# Reading a nanobody interface on a sulfurtransferase

The binder covers a surface made mostly of loops on a sulfurtransferase from Actinomycetes. An acidic helical stretch near the start of the target chain and several proline-containing loops come together here, and the binder, a nanobody, meets them with its three binding loops, CDR1 to CDR3.

Target sequence, possibly one domain of the protein: MGADALERVAVVVDARAPERFRGEAEPVDPVAGHVPGAVNVDTARNLDNHGHFRGAAELRELYAGVGATEGADVAAYCGSGVTATHDILAMEVAGIHSALFASSWSGWVADPEHPVERG

Starting nanobody: QVQLVESGGGLVQAGGSLRLSCAASGFTFRVWRMEWYRQAPGKEREGVASISPNGHGTRYADSVKGRFTISRDNAKNTVYLQMNSLKPEDTAVYYCNVKGTLRSRGDYNYWGQGTQVTVSA

Computed backbone of the complex, before any changes:
């Protein structure tokens, strides 16, 4: 989905590391921060201590904590659109359907008139 | 240029209701968080309510939670504040606010001129 379609979803999930979300580090793009109104679920949070996906119930609780529940309209993004599929897969395991904002952070900041949130 | 124009203020008796509007122009309204602030005489300006671009993320100051509702209409570039069960303590100038960071301009912060709300005992 494109950036203009994000206004139609209830929850926008940023799959990047928290320091990139908060605007504390941005090694790739010219502007640090996140899409206004987005919530952060780093892909590492989908995994247990052994690098396997957490169980469905645990993932459901994780995503419910940021408002992403079954039946909600959810989109996920990351830096360039590849790693956000990790959160999408984790949400599918949890029974939550979500769409990819494929151009992600790089696409968002390519428009110089798009606002940025930090923190 | 960014413009925010508040309306709907006035004098109301305690227990009454008012609906404030803020008409926005000069920016892409639908992608920005919008907020309401208020300032009573002799007090610092305080946050009242906040609404995410898509309208689904709302936050309220504890003093107004359950009584005030923020909403937005992205087709009309307008943010609203429905104020119910008004108290004399709600007397203030109410301001519409947009703030954030743009790649093109860095940090910026725009305020409307405000609308007076006066709640009589």

Numbering is sequential along each chain and follows no antibody scheme. At the start, CDR1 meets target Glu7, Trp108, Pro115 and Glu117. CDR2 lies around target Ala10 and Pro36, while CDR3 follows the target from Val109 to Arg118 and also reaches its Val31. All structures and binding effects described here are predicted, not measured.

## 1. T101D and L102M

With T101D and L102M in CDR3, predicted affinity falls. Binder Thr101 originally makes a backbone hydrogen bond with target Val116 and rests against Arg118, while binder Leu102 touches target Glu113. The variant cannot be placed reliably, so its contacts offer no explanation. The starting design remains the running best.

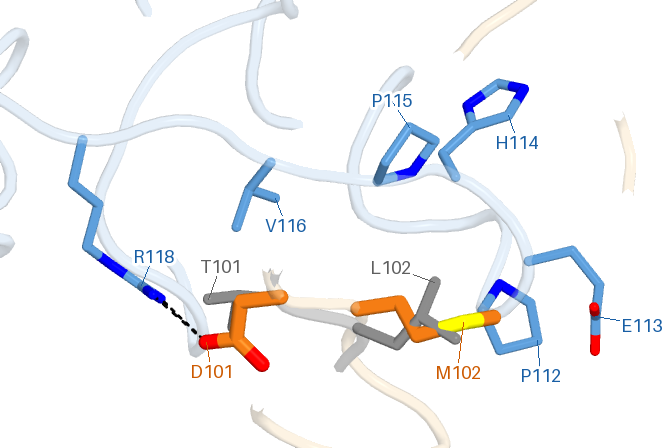
T101D and L102M beside target Glu113, Val116 and Arg118, with old side chains gray, new ones orange and target residues blue. Only one of the repeated predictions is pictured each time, with dashes for its possible hydrogen bonds; the text goes by what most predictions agree on, which may be fewer bonds.

## 2. V31I and G100Y

Combining V31I in CDR1 with G100Y in CDR3 ranks far worse, and both are dropped. Binder Val31 sits against target Trp108 and Pro115, and binder Gly100 grazes target Val116. Both replacements add bulk, so crowding is plausible, but there is no dependable model of the complex to check.

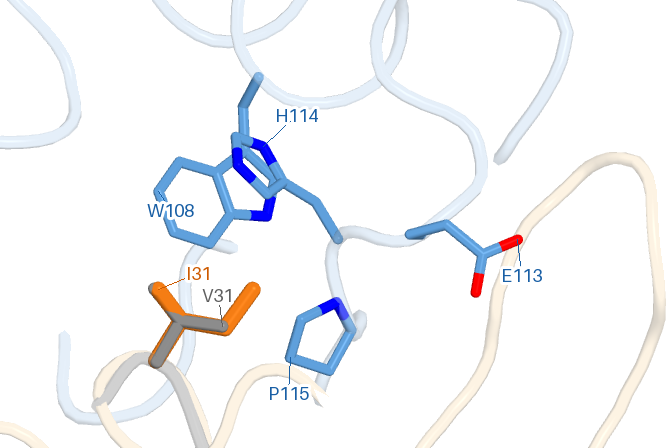
V31I laid onto the earlier design's pose, near target Trp108 and Pro115.

## 3. G100D and D107E

The CDR3 edits G100D and D107E are predicted to destabilize the complex greatly and are discarded. One puts a charge beside hydrophobic target Val116; the other lengthens the side chain that forms a salt bridge with target Arg118. Either could be responsible, since the new binding geometry is uncertain.

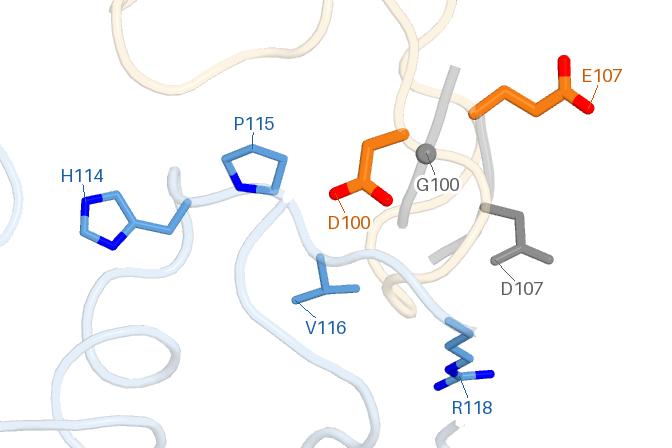
G100D and D107E with target Val116 and Arg118.

## 4. V31L and P53T

Predicted affinity falls steeply with V31L in CDR1 and P53T in CDR2, so neither is kept. Binder Pro53 lies against target Pro36, and replacing its rigid ring may loosen the loop. Leucine also changes the shape presented to target Trp108 and Pro115. No trustworthy pose emerges to test either idea.

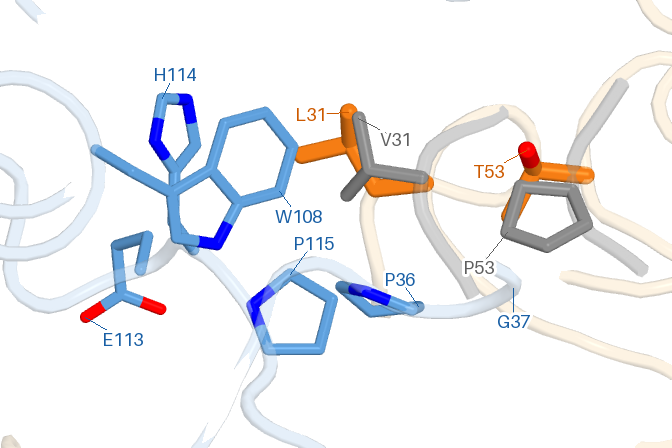
V31L and P53T with target Pro36, Trp108 and Pro115.

## 5. R103H

R103H in CDR3 ranks about the same, leaving the starting design as the running best. Binder Arg103 touches target Val31 and Pro112 and hydrogen-bonds to the backbone of target Val109. Histidine keeps only the Val31 contact, but binder Leu102 gains one with target Pro115, which may compensate.

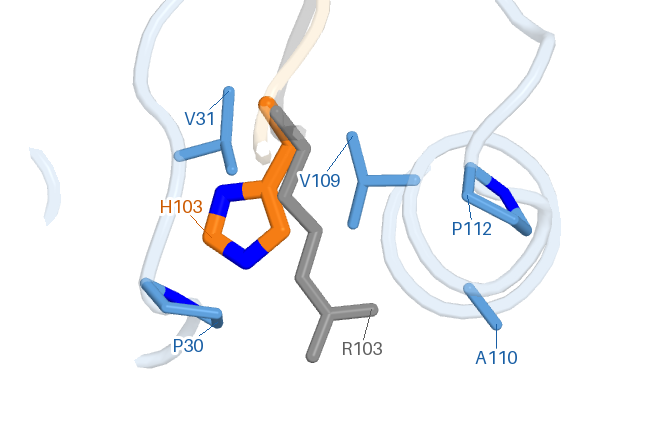
R103H with target Val31, Val109 and Pro112.

## 6. V31K and S52I

With V31K in CDR1 and S52I in CDR2, the nanobody is predicted to bind more tightly and becomes the running best. Binder Lys31 gives up target Trp108, keeps Pro115 and hydrogen-bonds to His114: lysine offers both a nonpolar stem and a polar tip. Binder Ile52 settles against target Gly37, which serine only brushed, plausibly filling space beside a residue with no side chain.

Elsewhere, binder Ser104 gains a backbone hydrogen bond with target Pro112 and binder Arg33 leans on target Glu117, while binder Asn54 loses its contact with target Glu7. Neither edit can be credited alone.

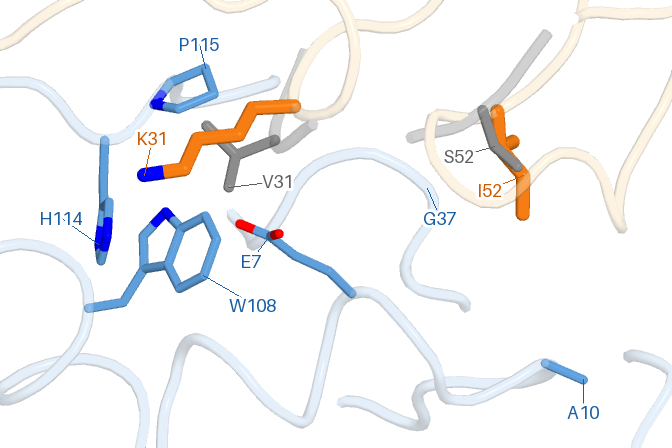
V31K and S52I with target Gly37, Trp108, His114 and Pro115.

## 7. R103H

Made on the new running best, R103H ranks worse and is not kept. Binder Arg103 here also reaches target Pro30 and shares a backbone hydrogen bond with Pro112. Histidine loses those interactions, though it still contacts target Val31, Val109 and Pro112, and binder Ser104 lets go of target Pro112 and Glu113. The edit may cost more than in trial 5 because the loop now sits differently.

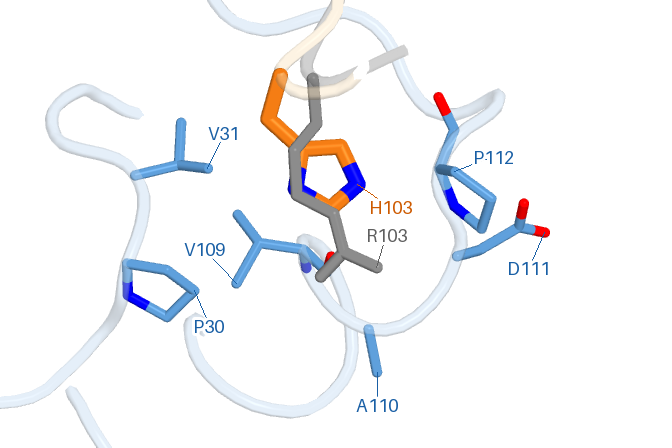
R103H with target Pro30, Val31, Val109 and Pro112.

## 8. T101R and R103S

T101R and R103S, both in CDR3, lower predicted affinity and are set aside. Binder Arg101 preserves the backbone bond to target Val116 but brings a positive charge near target Arg118, whose salt bridge with binder Asp107 disappears. Binder Ser103 finds new hydrogen bonds to the target backbone yet no longer reaches Pro30, and binder Ser104 loses its hydrogen bonds to the target. Repulsion and reduced reach may both contribute.

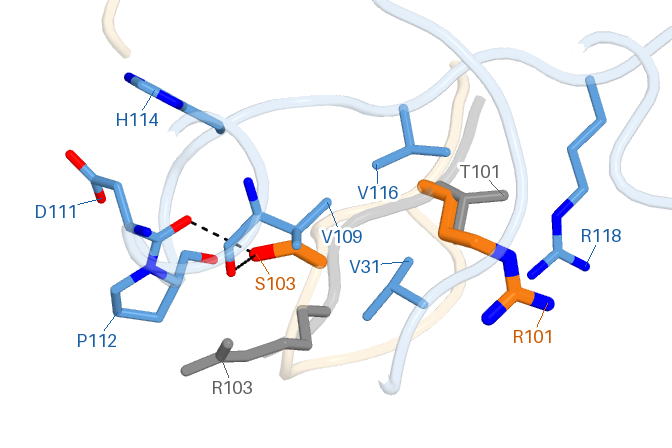
T101R and R103S with target Val31, Pro112, Val116 and Arg118.

## 9. L102V and R103Y

The CDR3 pair L102V and R103Y gives a design predicted to bind more weakly, so the running best stands. Valine still meets target Glu113, and tyrosine covers target Pro30, Val31 and Pro112. However, position 103 loses its hydrogen bonds to the target backbone at Val109 and Pro112. Covering this patch seems insufficient, even with a salt bridge regained between binder Arg105 and target Glu113.

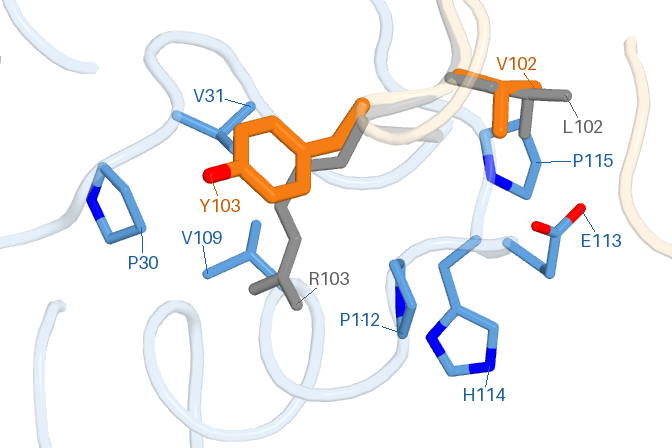
L102V and R103Y with target Pro30, Val31, Pro112 and Glu113.

## 10. S104D and N109M

Predicted affinity rises with S104D and N109M in CDR3, and both are carried forward. Binder Asp104 only skims target Pro112, giving up serine's hydrogen bonds to it and to Glu113. Binder position 109 has no lasting target contact before or after. The benefit may be indirect: binder Arg103 gains a hydrogen bond to the backbone of target Ala110, and binder Arg105 forms a salt bridge with target Glu113. Which edit drives this is unresolved.

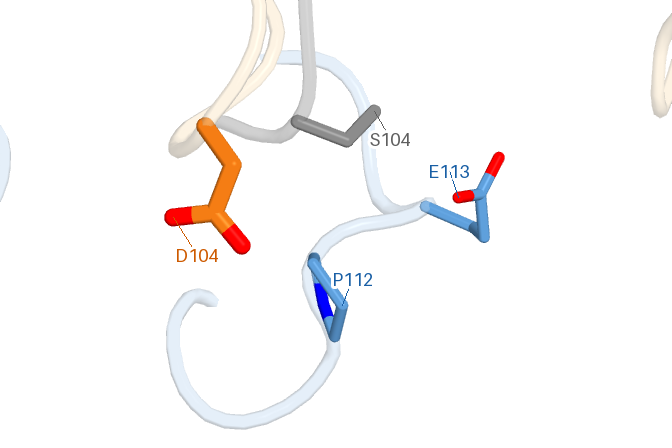
S104D with target Pro112 and Glu113.

## 11. Y108I

Y108I in CDR3 is predicted to stabilize the complex and joins the running best. Neither tyrosine nor isoleucine touches the target consistently, so contacts do not explain the gain. An effect on loop shape is possible.

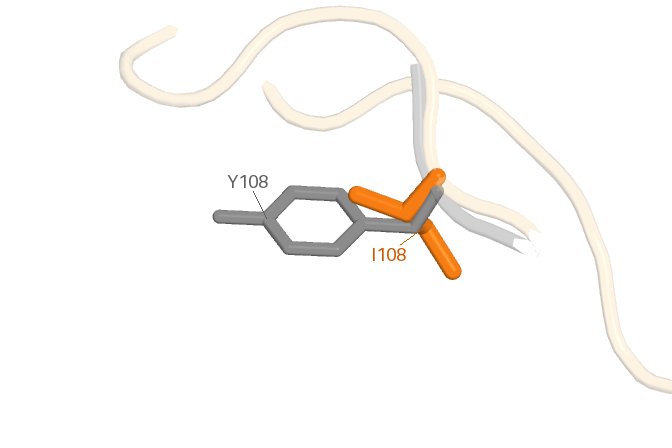
Y108I, with no target residue close enough to be drawn.

## 12. P53E and G100I

P53E in CDR2 with G100I in CDR3 ranks far worse and is dropped. A charged, flexible residue replaces the ring facing target Pro36, and a branched one replaces glycine near target Val116. The complex cannot be modelled with confidence, as in earlier trials that changed either position.

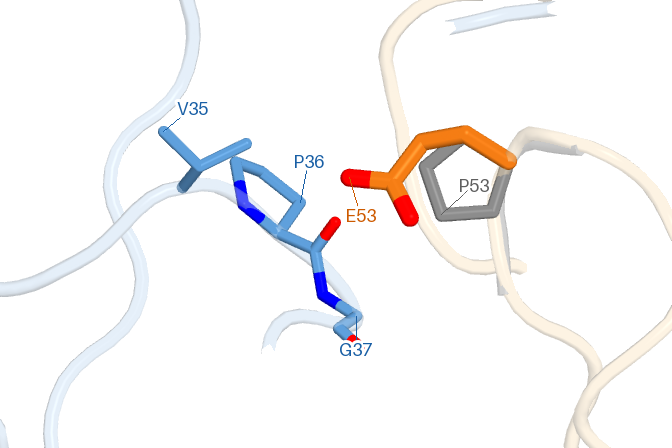
P53E laid onto the earlier design's pose, beside target Val35, Pro36 and Gly37.

## 13. N54H and L102Y

With N54H in CDR2 and L102Y in CDR3, the design is predicted to bind much more weakly, and neither edit is retained. The new side chains still touch target Glu7 and Glu113, respectively, but binder Asn54's hydrogen bond to the backbone of target Val9 is gone. That loss is a plausible cause, though tyrosine's bulk may contribute.

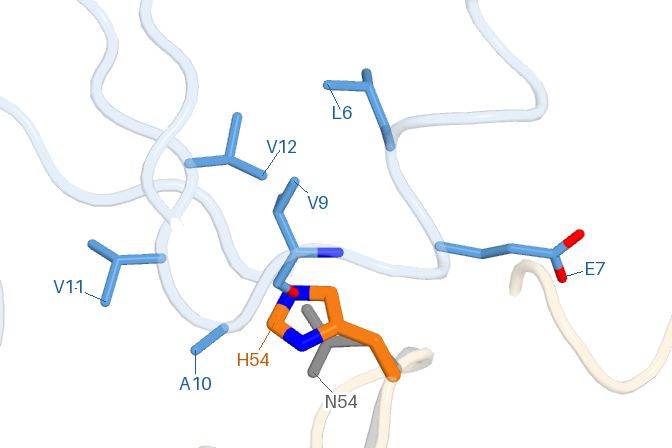
N54H with target Glu7, Val9 and Ala10.

## 14. G100L

G100L in CDR3 sharply lowers predicted affinity, leaving the running best unchanged. Glycine lightly touches target Val116, whereas leucine finds no stable contact and the nanobody shifts. Binder Arg103 gains contacts, but binder Lys31 loses the salt bridges it by now makes with target Asp4 and Glu7, and binder Arg30 no longer rests against that glutamate. This isolated edit suggests that glycine's small size or backbone freedom matters, consistent with trials 2, 3 and 12.

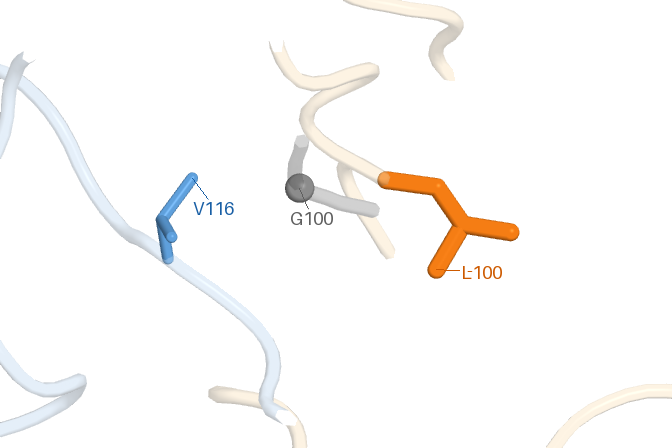
G100L with target Val116.

## 15. R30Y and R103N

Together, R30Y in CDR1 and R103N in CDR3 rank far worse and are discarded. Tyrosine cannot replace binder Arg30's salt bridge with target Glu7, and asparagine may be too short to span target Val31 and the backbone at Val109 and Ala110. Without a reliable pose, both explanations remain inferences.

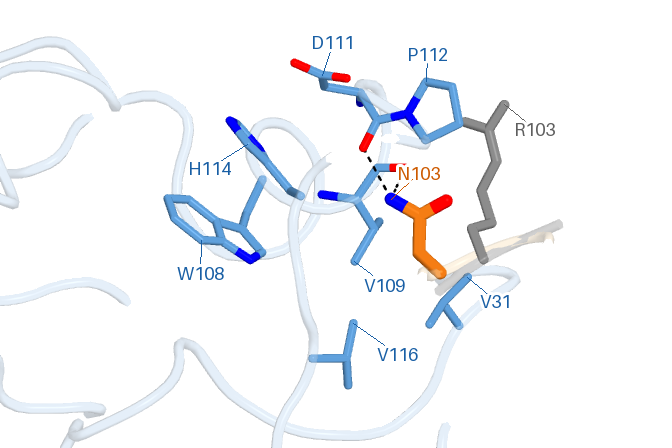
R103N with target Val31, Val109 and Pro112.

## 16. N54D

N54D in CDR2 is predicted to destabilize the complex severely and is not adopted. Aspartate touches target Val9 and Ala10 and hydrogen-bonds to the Ala10 backbone, but loses asparagine's Glu7 contact and Val9 hydrogen bond. Although similar in shape, it lacks the amide donor and brings negative charge near an acidic helix, which probably explains the cost.

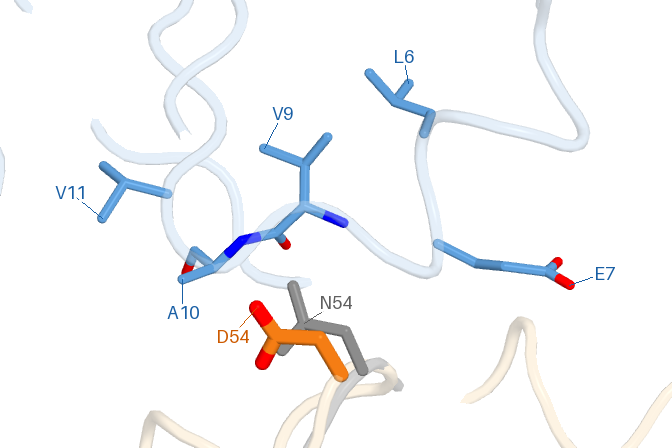
N54D with target Glu7, Val9 and Ala10.

## The overall best design

The design from trial 11 ranks far better than the start and has a confidently predicted interface. It carries V31K, S52I, S104D, Y108I and N109M.

Final sequence: QVQLVESGGGLVQAGGSLRLSCAASGFTFRKWRMEWYRQAPGKEREGVASIIPNGHGTRYADSVKGRFTISRDNAKNTVYLQMNSLKPEDTAVYYCNVKGTLRDRGDIMYWGQGTQVTVSA

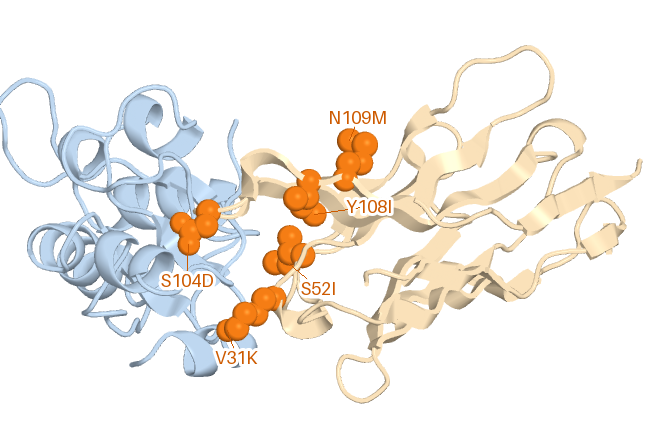
The whole final complex, with the target pale blue, the binder pale orange and side chains that differ from the start as orange spheres.

## What this target wants from a binder

The predictions favor a positively charged CDR1: Arg30 and Lys31 face the target's acidic Asp4 and Glu7 patch, and Arg33 pairs with target Glu117. They also favor close nonpolar fits, with binder Trp32, Ile52 and Pro53 against target Pro115, Gly37 and Pro36, respectively. At binder position 54, they prefer a neutral amide that can hydrogen-bond to the target backbone.

In CDR3, the favored pattern is glycine at 100, an uncharged Thr101 bonded to the backbone of target Val116, a long hydrogen-bond donor such as Arg103, and an acidic Asp107 opposite target Arg118. Binder Ile108, and Asp104 with Met109 as a pair, appear to help indirectly.

The predictions argue most clearly against bulk at binder position 100 and negative charge at 54. Replacing binder Arg30 or Pro53, or placing positive charge beside target Arg118, also looks unfavorable, though that evidence comes only from paired edits.